Shaping a nanobody against a phage peptidyl-tRNA hydrolase

The target was a peptidyl-tRNA hydrolase from Caudoviricetes, the tailed phages. The site was a lysine- and arginine-rich surface of helices and loops, and the binder a 119-residue nanobody, numbered sequentially rather than by an antibody scheme. Structures and changes in binding alike were computed, not measured.

Target sequence: MEKPVLKYKCYILLREDLEMPQGKFAVQVGHGIDQAWSKYLEYKNSSNTNDIIAVSNFEDWVSEGRRKIVLRLKDEDHMNKIKEKIQSNSTEPYFVHDIFDYGFNFFDGLTQTGLIIYPTQCEISAVKRLRCW

Starting nanobody: EVQLLESGGGLVQPGGSLRLSCAASGRTDSSGDMAWFRQAPGKERELVSEIFSDGLTIYADSVKGRFTISRDNSKNTLYLQMNSLKPEDTAVYYCNADIDLDGKFDFYWGQGTLVTVSS

Predicted structure:
């Protein structure tokens, strides 16, 4: 029995310089996914062509098994540069969103811990040099 | 067509230095970010260093403080200055670049240059 070829993935990019404990790291993945679902609901209320495509991509991603790939960002400057590269790609509409933690326990206030790329089947050149966690 | 050509590899004693070069040639609209990767025998290819188009640099922890990435835009050339070399730096070193050609960025790889660090 061959494994299915999965087309859709959700990239979650997290800062390694923050040295998050295992539980805090896991919570950031949760924050990213909460953001993706919130954006899905927002896009469902839109007639914009790119939002309609995003809704379809998200629903296909869900039905396919919600594959997630978690990659390393070196630090804040690297995160900002990678976000800039994702946003400047004109070949496909990519939706990238910030992942924030309010900093109640580990961090000293509101901290951007990473980025999430909304589910897509596109190859994303900006993340190809990033190492897996 | 774009070509990446690495040079400067060789045999060096521990503690020694080498400078790798990667010349980009052919038709290019612009060069984006550039990087050095390496692959030791039996291991996966790993990022050594990256230099972004705005000059920001990233280093693997294992080489930070010993290696320096730089580029010379007038020569379309990427460099890696490797100091205080260790046996664990032995690998084939690959040049990697984002090249904008006809409005599309894509990844290009060189063929690699062997660096051997041994006494």
């Amino acid at each position: 029995m061959e494994k299915p070829v999965l087309k859709y993935k959700c990239y979650i990019l997290l800062r390694e310089d923050l040295e998050m404990p295992q539980g805090k790291f896991a919570v950031q993945v949760g924050h990213g996914i909460d953001q993706a679902w919130s954006k899905y609901l927002e896009y469902k209320n839109s007639s914009n062509t790119n939002d309609i495509i995003a809704v379809s991509n998200f629903e296909d991603w869900v039905s396919e098994g919600r594959r997630k790939i978690v990659l390393r960002l070196k630090d804040e400057d690297h995160m900002n540069k990678i976000k800039e590269k994702i946003q400047s790609n004109s070949t496909e509409p990519y939706f990238v969103h910030d992942i924030f933690d309010y900093g109640f326990n580990f961090f000293d206030g509101l901290t951007q811990t990473g980025l999430i790329i909304y589910p897509t089947q596109c190859e994303i050149s900006a993340v190809k040099r990033l190492r897996c966690w | 067509e774009v070509q990446l050509l690495e040079s400067g590899g060789g045999l060096v004693q521990p503690g020694g230095s080498l400078r790798l070069s990667c010349a980009a040639s052919g038709r290019t609209d612009s060069s984006g970010d550039m990087a050095w990767f390496r692959q030791a025998p039996g291991k996966e290819r790993e990022l050594v260093s990256e230099i972004f188009s705005d000059g920001l640099t990233i280093y693997a922890d294992s080489v930070k403080g010993r290696f320096t990435i730089s580029r010379d835009n007038s020569k379309n050339t990427l460099y890696l200055q490797m100091n205080s070399l260790k046996p664990e730096d032995t690998a084939v070193y690959y040049c990697n670049a984002d090249i904008d050609l006809d409005g599309k960025f894509d990844f290009y790889w060189g063929q690699g240059t062997l660096v051997t660090v041994s006494s």

At the outset, the nanobody's Asp33, Glu50 and Asp98 formed salt bridges to the target's Lys85, Arg129 or both, while its Phe52 and Ile58 lay against the target's His78. Each candidate swapped nanobody residues in the parent sequence, the best design up to that point.

The first candidate, with Phe52→Trp, Leu56→Ser, Ala97→Leu and Asp100→Lys, was predicted to bind more tightly and became the parent sequence. The pose shifted, and Trp52 in CDR2 kept the target's His78 and Lys81 but left Lys85. Lys100 in CDR3 reached the target's Glu84, where aspartate would have been repelled. Ser56 lost leucine's glancing contacts, and Leu97, like alanine, only grazed the target's Arg129. No single swap could be credited.

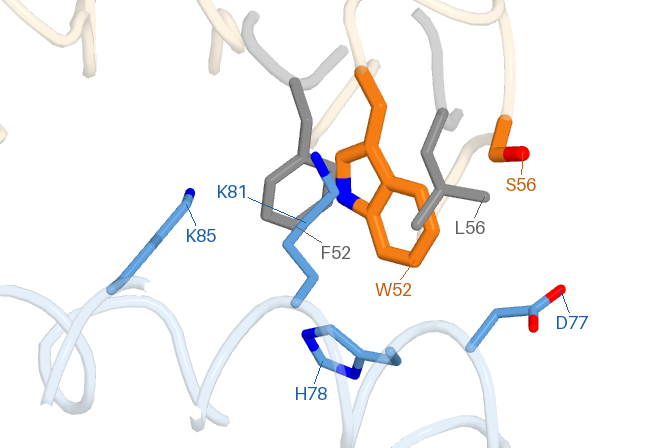
Phe52→Trp and Leu56→Ser near the target's His78, Lys81 and Lys85, with old side chains gray, new ones orange and target residues blue. Dashes in these pictures mark polar contacts in a single prediction; a bond that most other predictions lack is treated as absent in the text.

Predicted binding after Tyr59→Phe, Leu97→Tyr, Lys100→Val and Phe107→Trp was far worse than the parent's. No reliable pose emerged. Valine could not keep the bridge to the target's Glu84, and tryptophan may have crowded the target's Ser125, Lys128 and Arg129, where Phe107 had rested.

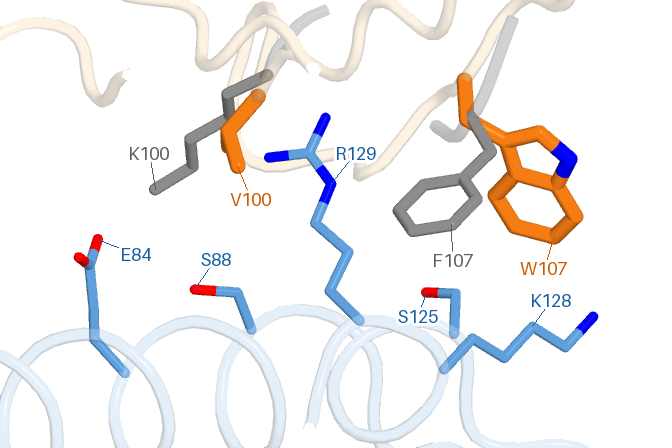
Phe107→Trp and Lys100→Val laid onto the parent's pose, near the target's Glu84, Lys128 and Arg129.

With Phe105→Val, predicted affinity fell. The CDR3 phenylalanine had covered the target's Glu84, Lys85 and Ser88, its backbone hydrogen-bonding to Asn89. In a shifted pose, valine instead met the target's Glu123, Ser125 and Lys128, and was perhaps too small to repay the contacts surrendered.

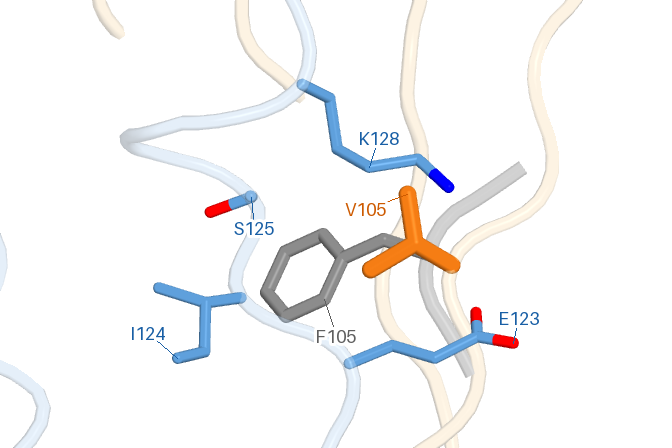
Phe105→Val near the target's Glu123, Ser125 and Lys128, with the parent laid onto the new pose.

Between the parent and a candidate carrying Gly32→Asp, Leu97→Ala, Phe105→Ile and Phe107→Asp, the model strongly preferred the parent. Ile105 stayed on the target's Lys85 and Ser88 but lost Glu84 and Asn89. Asp107 traded broad packing for a salt bridge to the target's Lys128, possibly a poor exchange. Contacts at positions 32 and 97 remained negligible.

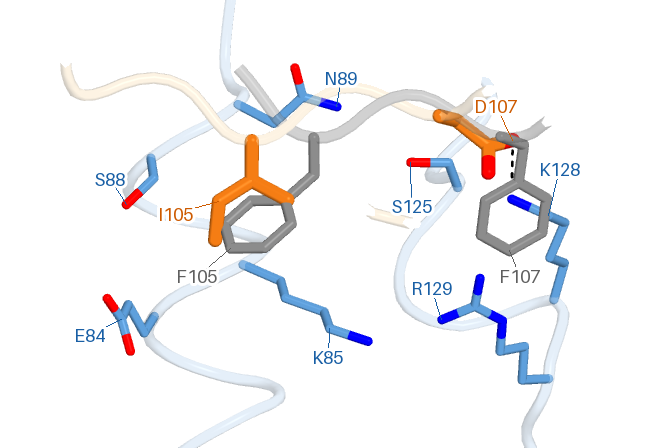
Phe105→Ile and Phe107→Asp near the target's Lys85, Ser88 and Lys128.

Phe107→Leu alone moved predicted binding upward and was carried forward. Leucine kept the target's Ser125 and Lys128 but let go of Arg129, while the nanobody's framework Leu47 settled against the target's Arg131 and its Lys100 lost the Glu84 bridge. A smaller, still hydrophobic side chain may have let the surfaces seat better.

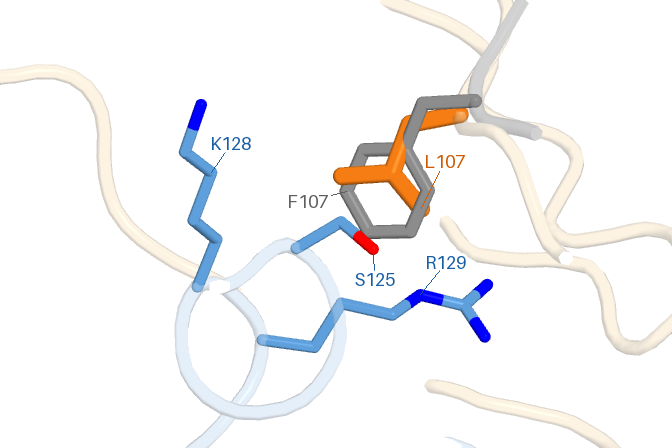
Phe107→Leu beside the target's Ser125, Lys128 and Arg129.

For Asp33→Gly, Glu50→Pro, Asp98→Trp and Leu107→Asp, the predicted binding outlook was strongly negative. The nanobody docked differently, with Pro50, Trp98 and Asp107 gathered around the target's Thr49 and Ile53, and Gly33 making no contact. Removing the carboxylates that paired with the target's Lys81, Lys85 and Arg129 plausibly cost it the original site.

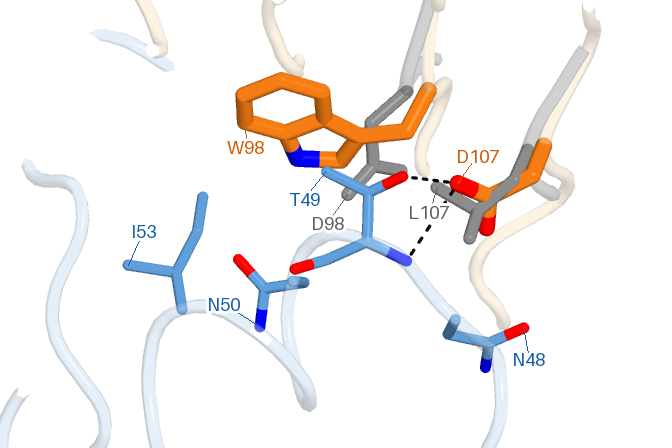
Leu107→Asp and Asp98→Trp near the target's Asn48, Thr49 and Ile53, with the parent laid onto the new pose.

The Asp54→Thr candidate was predicted to bind much like the parent, which was retained. This CDR2 aspartate had lost its bridge to the target's Lys81 in the first candidate, and threonine found no steady partner either.

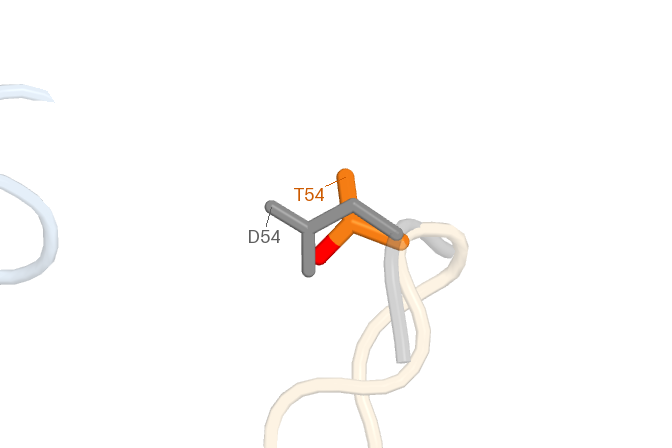
Asp54→Thr, with no target residue close enough to draw.

Modelled binding after Glu50→Lys, Thr57→Leu, Ile58→Arg and Asn96→Ser was far poorer, with no dependable pose. In the parent, Glu50 and Asn96 held the target's Arg129, while Thr57 and Ile58 met its Lys74. Putting positive charges against these basic residues probably caused repulsion.

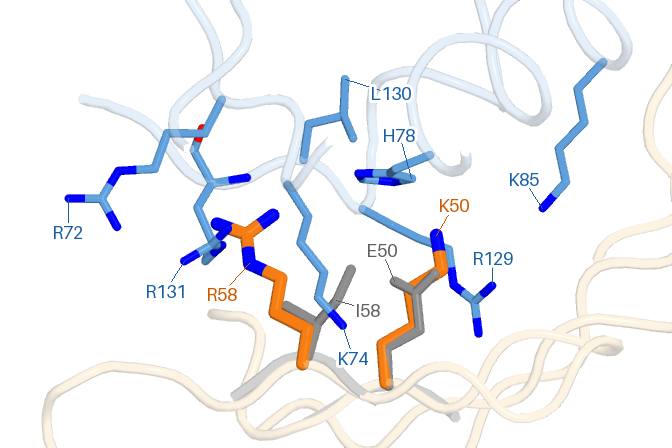
Ile58→Arg and Glu50→Lys laid onto the parent's pose, near the target's Lys74, His78 and Arg129.

With Asp33→Tyr, Ile58→Lys, Asn96→Ile and Lys100→Met, computed affinity dropped steeply, and the complex could not be placed with confidence. Tyrosine could not replace CDR1's salt bridges to the target's Lys81 and Lys85, nor isoleucine the hydrogen bond from Asn96 to its Arg129. Either loss, or the new charge at 58, could have contributed.

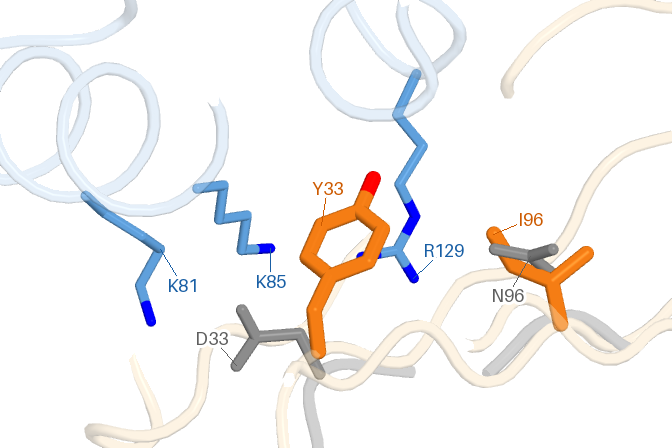
Asp33→Tyr and Asn96→Ile laid onto the parent's pose, near the target's Lys81, Lys85 and Arg129.

Set against a candidate with Thr57→Phe, Asp98→Thr, Gly103→Asn and Phe105→Tyr, the parent was by far the better predicted binder. The candidate gave no trustworthy pose. Losing the bridge from Asp98 to the target's Lys85 was one plausible cause, though the swaps could not be separated.

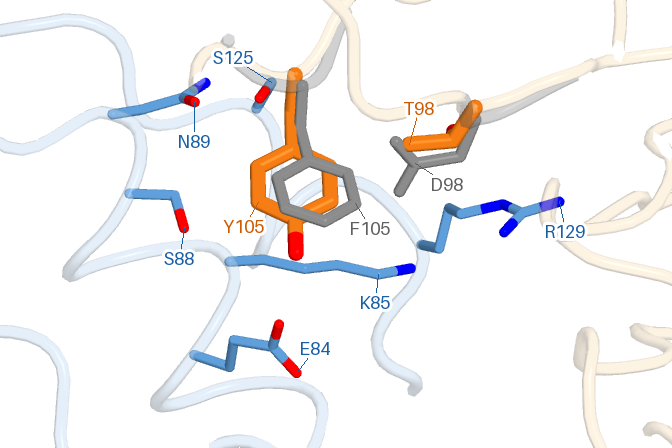
Phe105→Tyr and Asp98→Thr laid onto the parent's pose, near the target's Lys85, Ser88 and Asn89.

After Gly32→Asn, Asp54→Thr, Tyr59→Ile and Phe105→Ile, predicted binding moved upward, and this candidate became the parent sequence. The pose shifted. Ile105 left the target's Lys85 and Ser88 to lie along Glu123, Ile124, Ser125 and Lys128, with backbone hydrogen bonds to Glu123 and Lys128. The nanobody's Trp52 moved from the target's His78 onto Ile82 and Lys85, and the other swapped residues made little or no contact. Isoleucine may have filled its new patch better than valine had, but it had also appeared in a poorly ranked combination, so context seemed to matter.

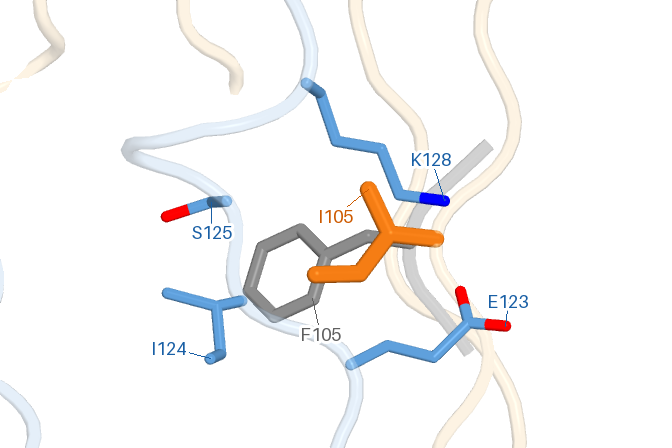
Phe105→Ile near the target's Glu123, Ile124, Ser125 and Lys128, with the parent laid onto the new pose.

The computed outlook for Ser56→Val was positive, and the swap was kept. Serine had made no steady contact, whereas valine rested on the target's Lys81, probably against the hydrocarbon part of its side chain. The original leucine had only brushed that lysine, though in a different pose.

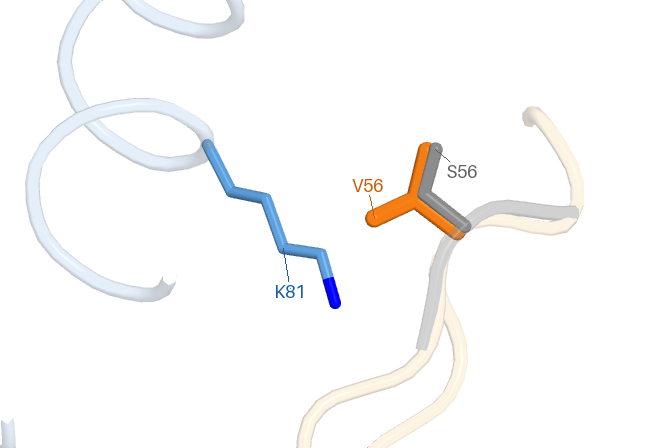
Ser56→Val beside the target's Lys81.

The Asp29→Ser candidate was expected to bind about as tightly as the parent, which stayed in place. Neither residue at this CDR1 position steadily touched the target.

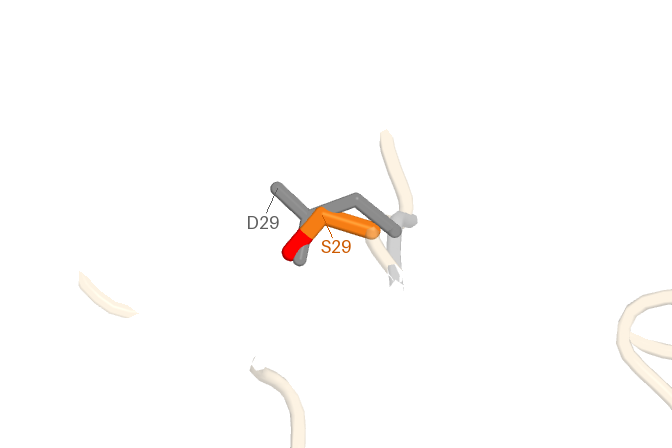
Asp29→Ser, with no target residue close enough to draw.

Predicted binding after Ile58→Gln was far weaker. Isoleucine had packed against the target's His78 and Lys81, whereas glutamine merely skimmed Lys74 and His78, and the nanobody's Ile105 lost its hydrogen bond to the target's Glu123. This lone swap suggested that hydrophobic packing at 58 helped steady the wider interface.

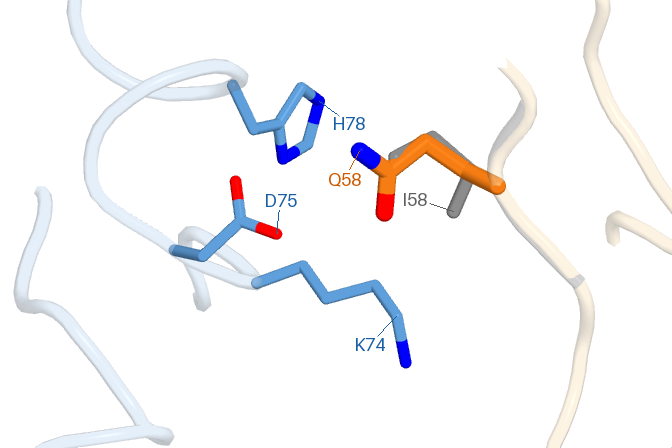
Ile58→Gln near the target's Lys74, Asp75 and His78, with the parent laid onto the new pose.

With Asp106→Ile, modelled affinity stayed about where it was, and the swap was not kept. Neither side chain engaged the target, and neighboring Ile105 lost its backbone bond to the target's Lys128 at no evident cost.

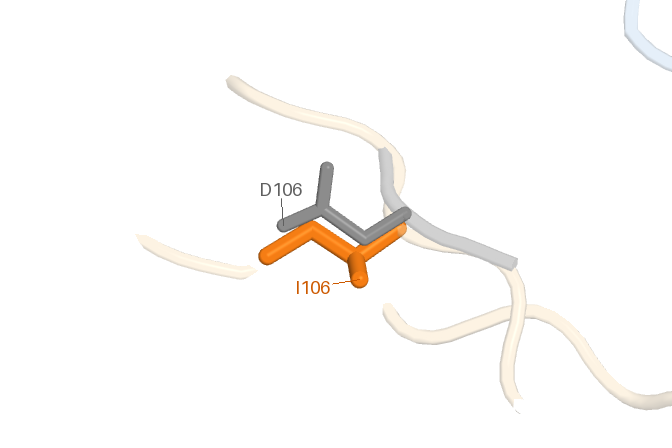
Asp106→Ile, with no target residue close enough to draw.

Between the parent and a candidate bearing Ile58→Asn, Ile59→Tyr, Leu97→Ala and Lys104→Ile, predictions heavily favored the parent. No convincing pose was found. Positions 59, 97 and 104 had only grazed the target, so the polar replacement at 58 was the likeliest cause, echoing the glutamine result.

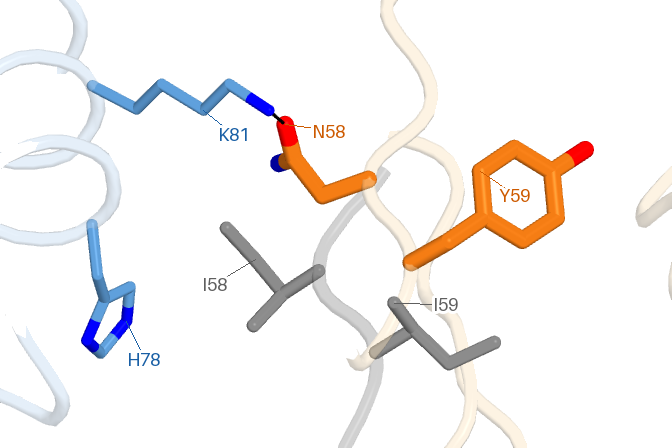
Ile58→Asn and Ile59→Tyr near the target's His78 and Lys81.

Leu101→Ser moved predicted binding neither up nor down and was not adopted. This CDR3 position had no steady partner before or after, and a new bridge from the nanobody's Lys100 to the target's Glu92 brought no clear benefit.

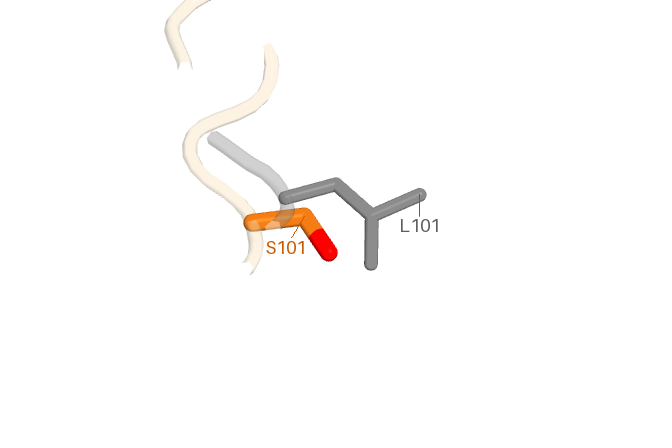
Leu101→Ser, with no target residue close enough to draw.

The best design was the Ser56→Val candidate, predicted to bind far better than the start and with a confidently modelled interface. Relative to the start, it carried Gly32→Asn, Phe52→Trp, Asp54→Thr, Leu56→Val, Tyr59→Ile, Ala97→Leu, Asp100→Lys, Phe105→Ile and Phe107→Leu.

Final nanobody: EVQLLESGGGLVQPGGSLRLSCAASGRTDSSNDMAWFRQAPGKERELVSEIWSTGVTIIADSVKGRFTISRDNSKNTLYLQMNSLKPEDTAVYYCNLDIKLDGKIDLYWGQGTLVTVSS

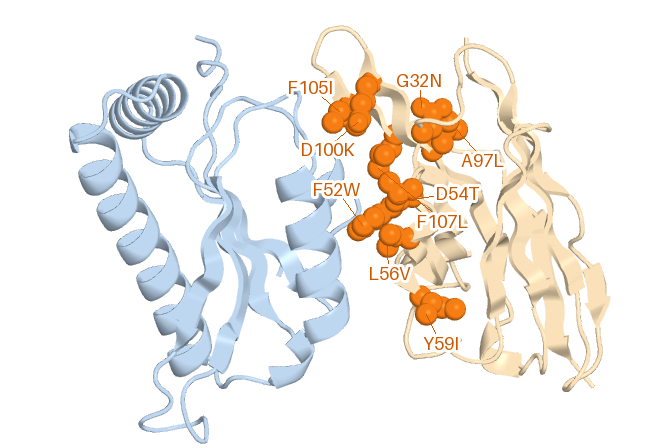
The final complex, with the target pale blue, the nanobody pale orange and side chains differing from the start as orange spheres.

The predictions favored a binder that met this basic surface with both acidic and hydrophobic side chains. In the final model, the nanobody's Asp33 paired with the target's Lys85, while its Ala35, Phe37, Glu50, Asn96, Asp98 and Leu107 surrounded the target's Arg129. Candidates that replaced Asp33, Glu50, Asn96 or Asp98 all fared badly, though always with other swaps present. In CDR2, Trp52, Val56 and Ile58 covered the target's helix from His78 to Lys85, and in CDR3, Ile105 lay along the target's stretch from Glu123 to Lys128.

Single swaps gave the firmest guidance, favoring valine over serine at 56, isoleucine over glutamine at 58 and leucine over phenylalanine at 107. Those at 29, 54, 101 and 106 made little predicted difference. What the predictions argued against was stripping the acidic anchors, shrinking 105 to valine and, most consistently, putting a polar or positively charged side chain at 58.